User: The target is HNS binding protein.

Target sequence: MAMTKRAIVSFNLKAVLPTDQEEFIIKGLRELAKDVHSGEINPDGKQRHMLTLWLTEGMDAVIEFVLRDSFRSTIKEAVQEYSDAEFFSVSPATVRFKQ

Starting nanobody, with each chain numbered sequentially: QVQLQESGGGLVQAGGSLKLSCTASGLLFRYMTMGWFRQIARKKREFVASITPNDKDTNYLDSVKGRFIISRDDAKNTLYLQMNSLKPEDTAVYYCAAGAGYSGSVAPEDYDYWGQGTQVTVSS

Predicted complex (target, then binder):
């Protein structure tokens, strides 16, 4: 007889974003804006969201979005690769930045 | 500091195949346009292939199109180049590169991070 359990796992995480990687995000956002304006890129939902965040909330909000997106993807992929998918499934992680 | 490390180079007979790999450190791989470049001694680095983040659009040097396949595994922070039907003129040092733009670029100056390179030698 099979049994199913549902659990919530929470942990604290510290990430250090070096200045060169912060500048990488900024450069990428500027190039995206230019390419969208010129029509070279039709932005997808993520790209539009980043441009909107930049305009409405500033660069720090974009950086947090990128980090949250990266954390969620990395955690999901690590759990899926490490776990046998037959026995585990995982929802995208909830990421909250501490004040 | 993002670090890129190539592997998989070597000596191969014409008509053979090799698969290059490039691993990247850091959290931003899935936001990087990745590219392969190659350099023959004393010449400028030549664009080979690129793959964008997210939608994974690919671009190829015309002379390798249909023979080389660029791919990426974002879970492993790894870029690949499958090289088939190799010719002596493919002999070069192959470099992995990463850039911030979202459209594939053929220009080396649009790439911010570079690996040390891996030698590919195709004998006739």
């Amino acid at each position: 007889m099979a049994m199913t359990k549902r659990a919530i796992v929470s942990f604290n995480l510290k990430a250090v974003l070096p200045t060169d990687q912060e500048e990488f995000i900024i450069k990428g956002l500027r190039e995206l804006a230019k390419d969208v304006h010129s029509g070279e890129i039709n932005p997808d939902g993520k790209q539009r969201h980043m441009l909107t965040l930049w305009l409405t909330e500033g660069m720090d909000a974009v950086i947090e979005f990128v980090l949250r997106d990266s954390f969620r993807s990395t955690i999901k992929e690590a759990v899926q690769e490490y776990s046998d998918a037959e026995f585990f499934s995982v929802s995208p992680a909830t990421v909250r930045f501490k004040q | 500091q993002v670090q890129l490390q190539e592997s998989g180079g070597g000596l191969v007979q014409a008509g053979g195949s090799l698969k290059l790999s490039c691993t990247a450190s850091g959290l931003l791989f899935r936001y990087m346009t990745m590219g392969w470049f190659r350099q023959i001694a004393r010449k400028k680095r030549e664009f080979v292939a690129s793959i964008t983040p997210n939608d994974k659009d690919t671009n190829y040097l015309d002379s390798v199109k249909g023979r080389f396949i660029i791919s990426r595994d974002d879970a492993k922070n790894t870029l690949y180049l499958q090289m088939n039907s190799l010719k002596p003129e493919d002999t070069a040092v192959y470099y992995c590169a990463a850039g911030a733009g979202y459209s594939g670029s053929v220009a080396p100056e649009d790439y911010d991070y570079w690996g040390q390179g891996t030698q590919v030698t195709v004998s006739s």

All structures and binding effects here are computed, not measured in a laboratory.

What do the binder replacements Y31F and N54F do?

Expert: Together they are predicted to impair binding severely. Tyr31 in CDR1 originally rests against target Met50 and Val66 and hydrogen-bonds to Asp69, while Asn54 in CDR2 grazes target Asp44, Lys46 and Gln47. The variant cannot be placed reliably on the target, so neither replacement can be singled out.

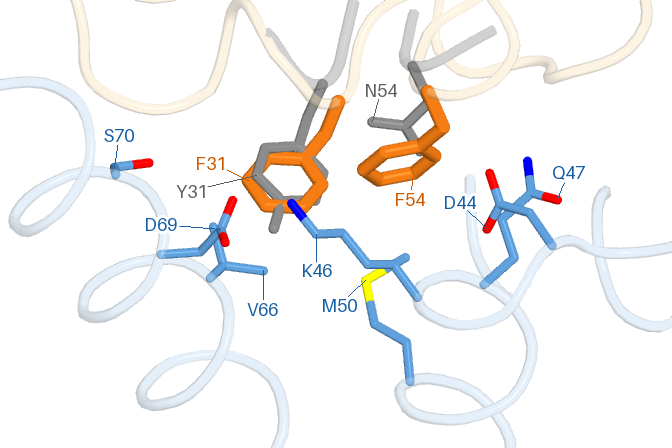
Y31F and N54F near target Asp44, Met50 and Asp69, with old side chains gray, new ones orange and target residues blue. The close-ups each come from a single predicted structure, whose polar contacts are dashed; the text goes by what most predictions agree on, which may be fewer bonds.

User: What about Y31D with D110R?

Expert: Predicted affinity falls. Arg110 in CDR3 gains salt bridges to target Asp35 and Glu40, and Asp31 pairs with target Lys46. However, the tyrosine's packing disappears, and binder Tyr113 loses its hydrogen bonds to target Asp20. Asp31 also lies near target Asp69, which may repel it.

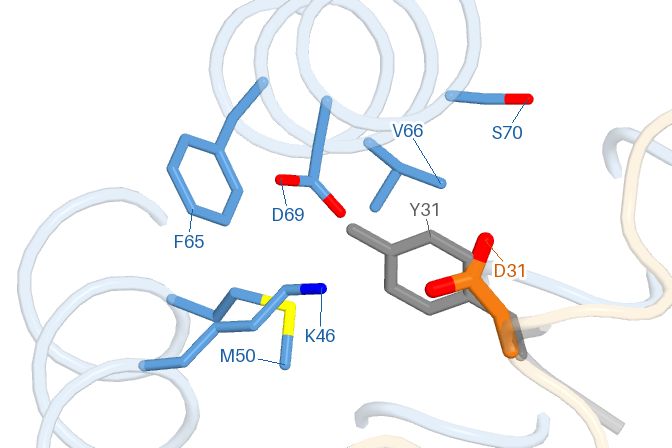
Y31D with target Lys46, Met50, Val66 and Asp69.

User: And N54F with Y102L?

Expert: This variant is expected to be a much weaker binder. Tyr102 in CDR3 normally lies against target Gly28, Leu32 and Gln47. Leucine may cover that surface less well, but there is no dependable model of the new contacts.

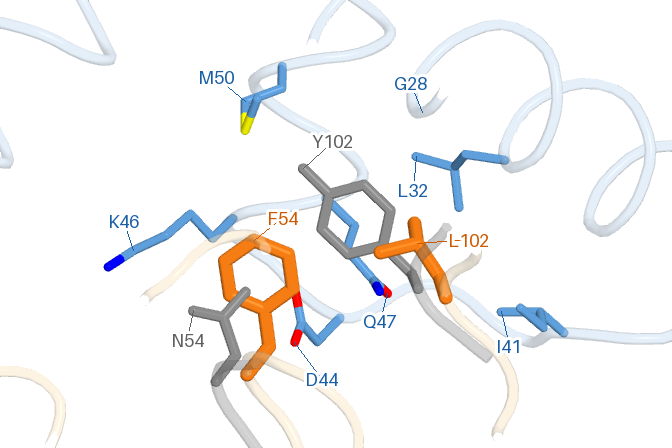
Y102L and N54F with target Gly28, Leu32, Asp44 and Gln47.

User: How do A100V and Y102W fare?

Expert: Predicted binding is far weaker. Ala100 in CDR3 sits against target Phe24 and Lys27. Both replacements add bulk at existing contacts, so crowding is plausible, though the bound arrangement is too uncertain to show it.

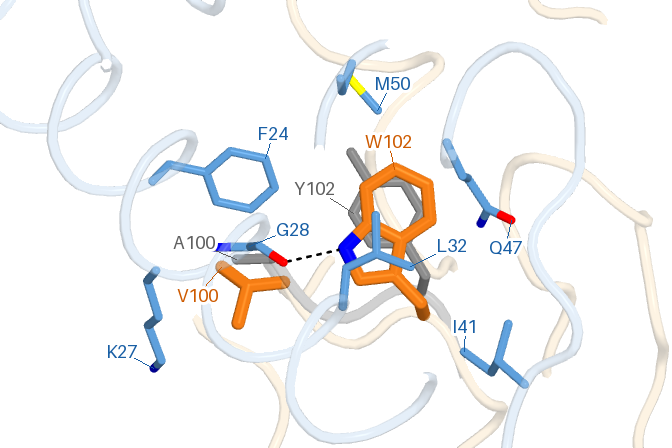
Y102W and A100V with target Phe24, Lys27, Leu32 and Gln47.

User: What does D55G do?

Expert: It is predicted to improve binding and is carried forward. Neither aspartate nor glycine at this CDR2 position holds a steady target contact, although binder Ser103 now touches target Ile41. The contacts do not clearly explain the gain.

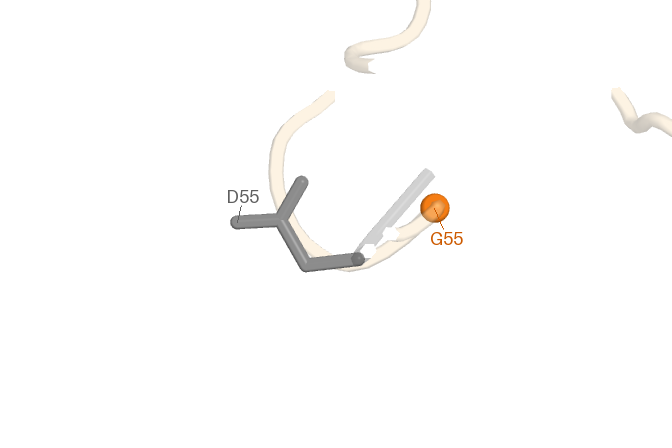
D55G, with no target residue close enough to draw.

User: What if G99R and S105R are added?

Expert: Predicted affinity rises, and both join D55G in the best design so far. In CDR3, Gly99 only brushes target Phe24, and Ser105 has no stable partner. Arg99 now forms a salt bridge with target Glu31, and Arg105 with Glu31, Asp35 and Glu40. Matching this acidic patch with positive charge probably outweighs the loss of binder Ser103's contact with target Ile41.

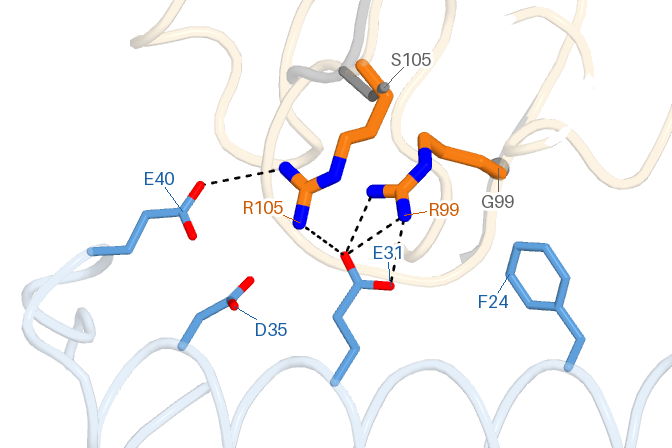
S105R and G99R with target Phe24, Glu31, Asp35 and Glu40.

User: How does Y102A affect that design?

Expert: Predicted affinity is lower. Alanine scarcely reaches the target surface around Leu32 and Gln47 that the tyrosine covers, suggesting that the ring supplies useful packing. Binder Arg105 also loses its bridge to target Glu40.

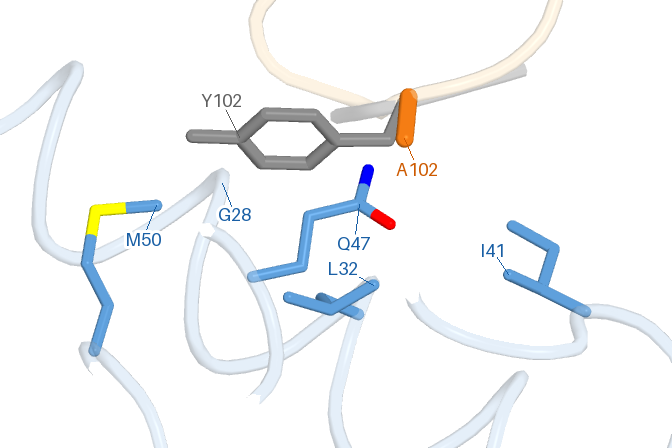
Y102A with target Gly28, Leu32 and Gln47.

User: And Y102L with R105S?

Expert: Predicted binding is much weaker. Leu102 still meets target Leu32 and Gln47 but misses Gly28, while Ser105 gives up the arginine's salt bridges. Both losses may contribute.

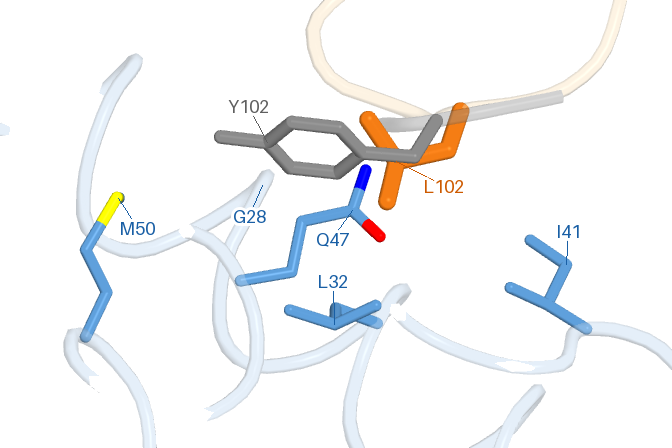
Y102L with target Gly28, Leu32 and Gln47.

User: What happens with N54H and R99P?

Expert: Predicted affinity falls sharply. In the best design so far, Asn54 hydrogen-bonds to target Asp44 and Arg99 pairs with target Glu31. Proline removes that positive charge and could distort CDR3, but no trustworthy complex emerges to confirm either explanation.

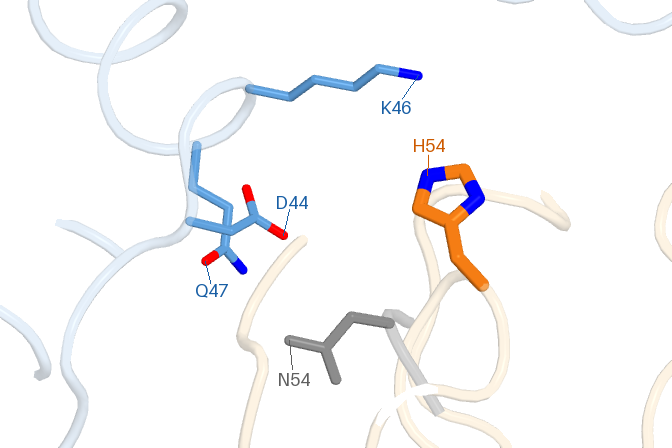
N54H with target Asp44, Lys46 and Gln47.

User: How about A100T and Y102Q?

Expert: The pair is predicted to impair binding greatly. Thr100 keeps the contacts with target Phe24 and Lys27, whereas Gln102 trades the ring's packing for a hydrogen bond to target Gln47. That looks like a poor exchange, though threonine may share the blame.

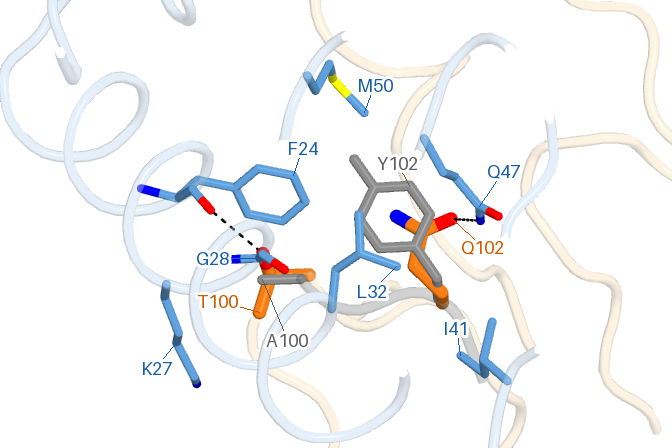
Y102Q and A100T with target Phe24, Lys27, Leu32 and Gln47.

User: What does L27Q do?

Expert: Predicted binding is about the same, so Leu27 stays. This CDR1 leucine makes backbone hydrogen bonds to target Gln21 and Ser70. Glutamine still bonds to Ser70, suggesting that the leucine side chain contributes little.

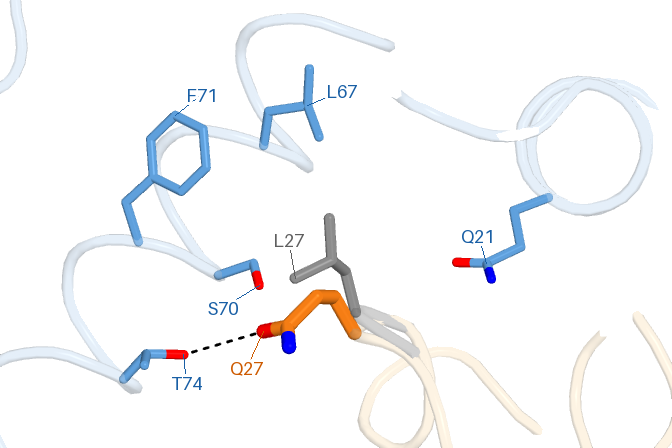
L27Q with target Gln21, Ser70 and Phe71.

User: And Y31I with A100V?

Expert: A far weaker binder is expected. In the best design so far, Tyr31 contacts target Lys46, Met50, Val66 and Asp69, and Ala100 meets target Phe24 and Lys27. Side chains that branch near the backbone may fit these sites poorly, but the variant's contacts cannot be modelled with confidence.

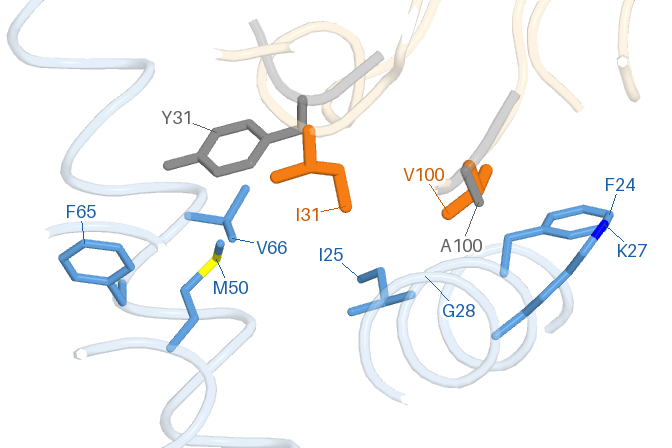
Y31I and A100V with target Phe24, Lys27, Met50 and Val66.

User: What about G101R?

Expert: Predicted affinity is much lower. Gly101 in CDR3 skims target Gly28 and Glu31, and the arginine variant has no reliable placement. Despite the nearby acid, there may be no room for a long side chain, or the loop may need glycine's flexibility.

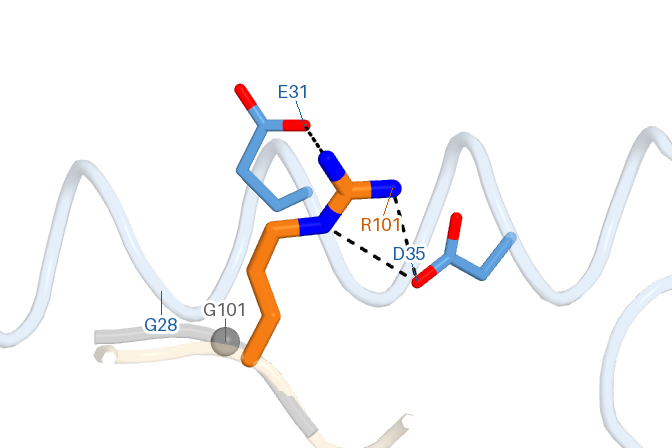
G101R with target Gly28, Glu31 and Asp35.

User: How do R99F and S103Y fare?

Expert: They are predicted to impair binding. Where Ser103 in CDR3 makes only glancing contact, tyrosine lies against target Glu40 and Ile41 and hydrogen-bonds to Glu40. Yet Phe99 touches target Glu31 without a salt bridge, and binder Arg105 loses its bridge to Glu40. The added packing apparently cannot replace the charge pairing.

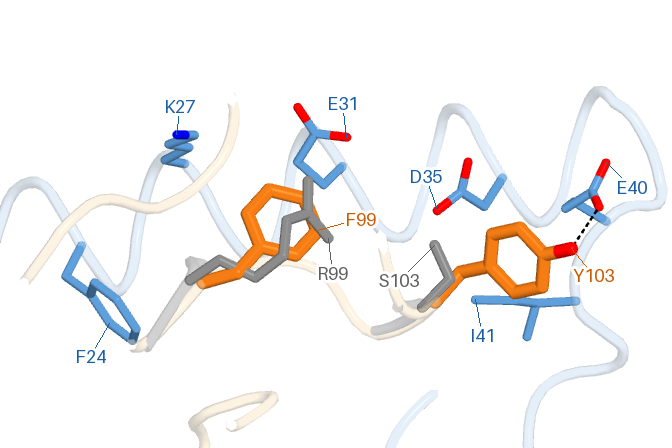
S103Y and R99F with target Glu31, Glu40 and Ile41.

User: What about R105F alone?

Expert: Predicted binding is weaker. The salt bridges to target Glu31, Asp35 and Glu40 vanish, and phenylalanine finds no lasting contact. This single replacement supports the idea that the acidic patch favors a positive partner here.

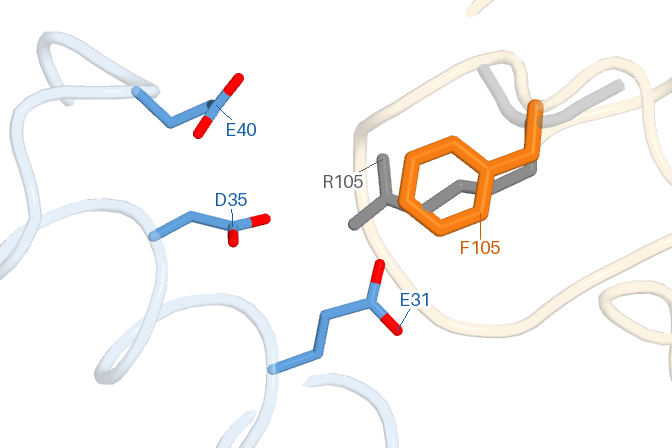
R105F with target Glu31, Asp35 and Glu40.

User: And Y113D?

Expert: Predicted affinity falls. Tyr113 in CDR3 leans on target Phe24 and hydrogen-bonds to both the backbone and side chain of target Asp20. Aspartate loses those bonds and hardly reaches Phe24, probably because it is too short. Its charge is also a poor match for Asp20.

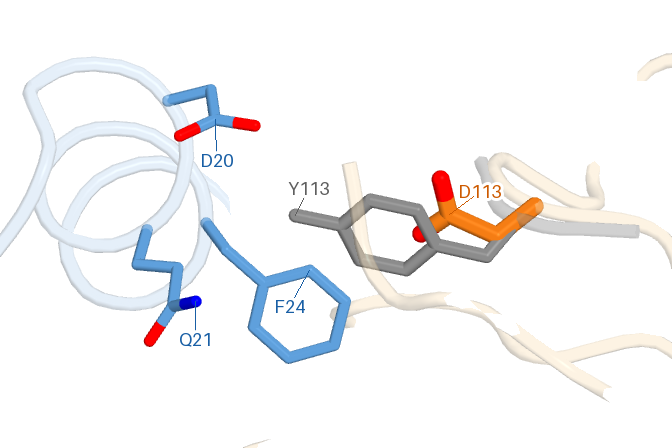
Y113D with target Asp20, Gln21 and Phe24.

User: What do L27F and D112N do?

Expert: Predicted affinity is essentially unchanged, and neither is kept. Phe27 adds packing against target Leu17, Leu67 and Ser70 while retaining the backbone bond to Ser70. In CDR3, Asn112 still touches target Phe24 but lacks the aspartate's salt bridge to target Lys27. The effects may cancel, or both may be small.

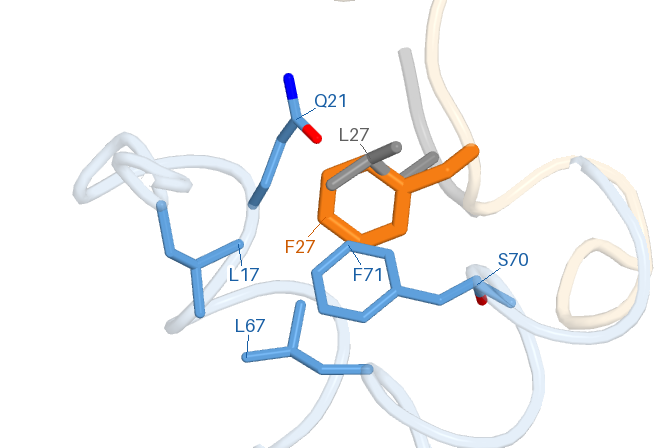
L27F with target Leu17, Leu67 and Ser70.

User: How about L28I with Y31F?

Expert: Predicted binding stays about level, so these are not adopted. In CDR1, Ile28 preserves leucine's contacts with target Gln21, Phe24 and Ile25. Phe31 loses the hydrogen bond to target Asp69 but nestles against Ile25, Met50, Val66 and Asp69. In this setting, the ring seems to matter more than its hydroxyl.

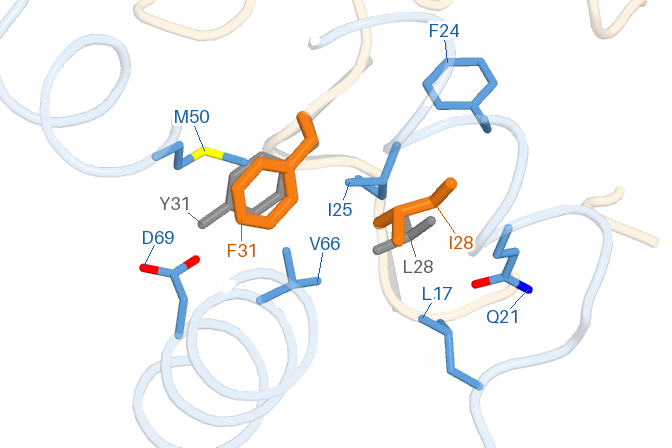
Y31F and L28I with target Phe24, Ile25, Met50, Val66 and Asp69.

User: Which design is best overall, and what does this target want?

Expert: The best carries D55G, G99R and S105R. Its predicted binding is far stronger than the starting nanobody's, with moderate confidence in the modelled interface.

Final sequence: QVQLQESGGGLVQAGGSLKLSCTASGLLFRYMTMGWFRQIARKKREFVASITPNGKDTNYLDSVKGRFIISRDDAKNTLYLQMNSLKPEDTAVYYCAARAGYSGRVAPEDYDYWGQGTQVTVSS

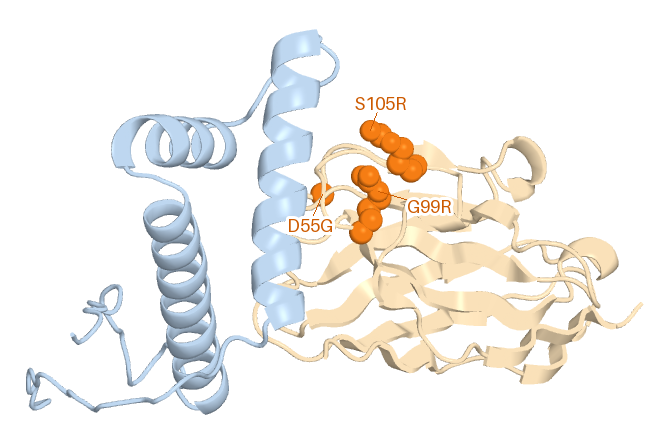
The whole final complex, with the target pale blue, the binder pale orange and side chains that differ from the start as orange spheres.

The predictions favor arginines at binder positions 99 and 105, facing the target's acidic Glu31, Asp35 and Glu40, with the clearest evidence for 105. They also favor aromatic rings: Tyr102 against target Gly28, Leu32 and Gln47, Tyr113 at target Asp20 and Phe24, and tyrosine or possibly phenylalanine at 31 against target Met50 and Val66. An aliphatic residue at binder position 28 covers target Phe24 and Ile25, while position 27 tolerates varied side chains. Glycine is preferred to aspartate at 55, for no clear reason in the contacts.

The predictions argue against replacing those rings with smaller, nonaromatic side chains or trading the arginines for neutral residues. They favor keeping binder Gly101, since positive charge appears to help only where it fits. Keeping binder Ala100 and Asn54 also looks prudent, although their replacements appear only alongside other changes.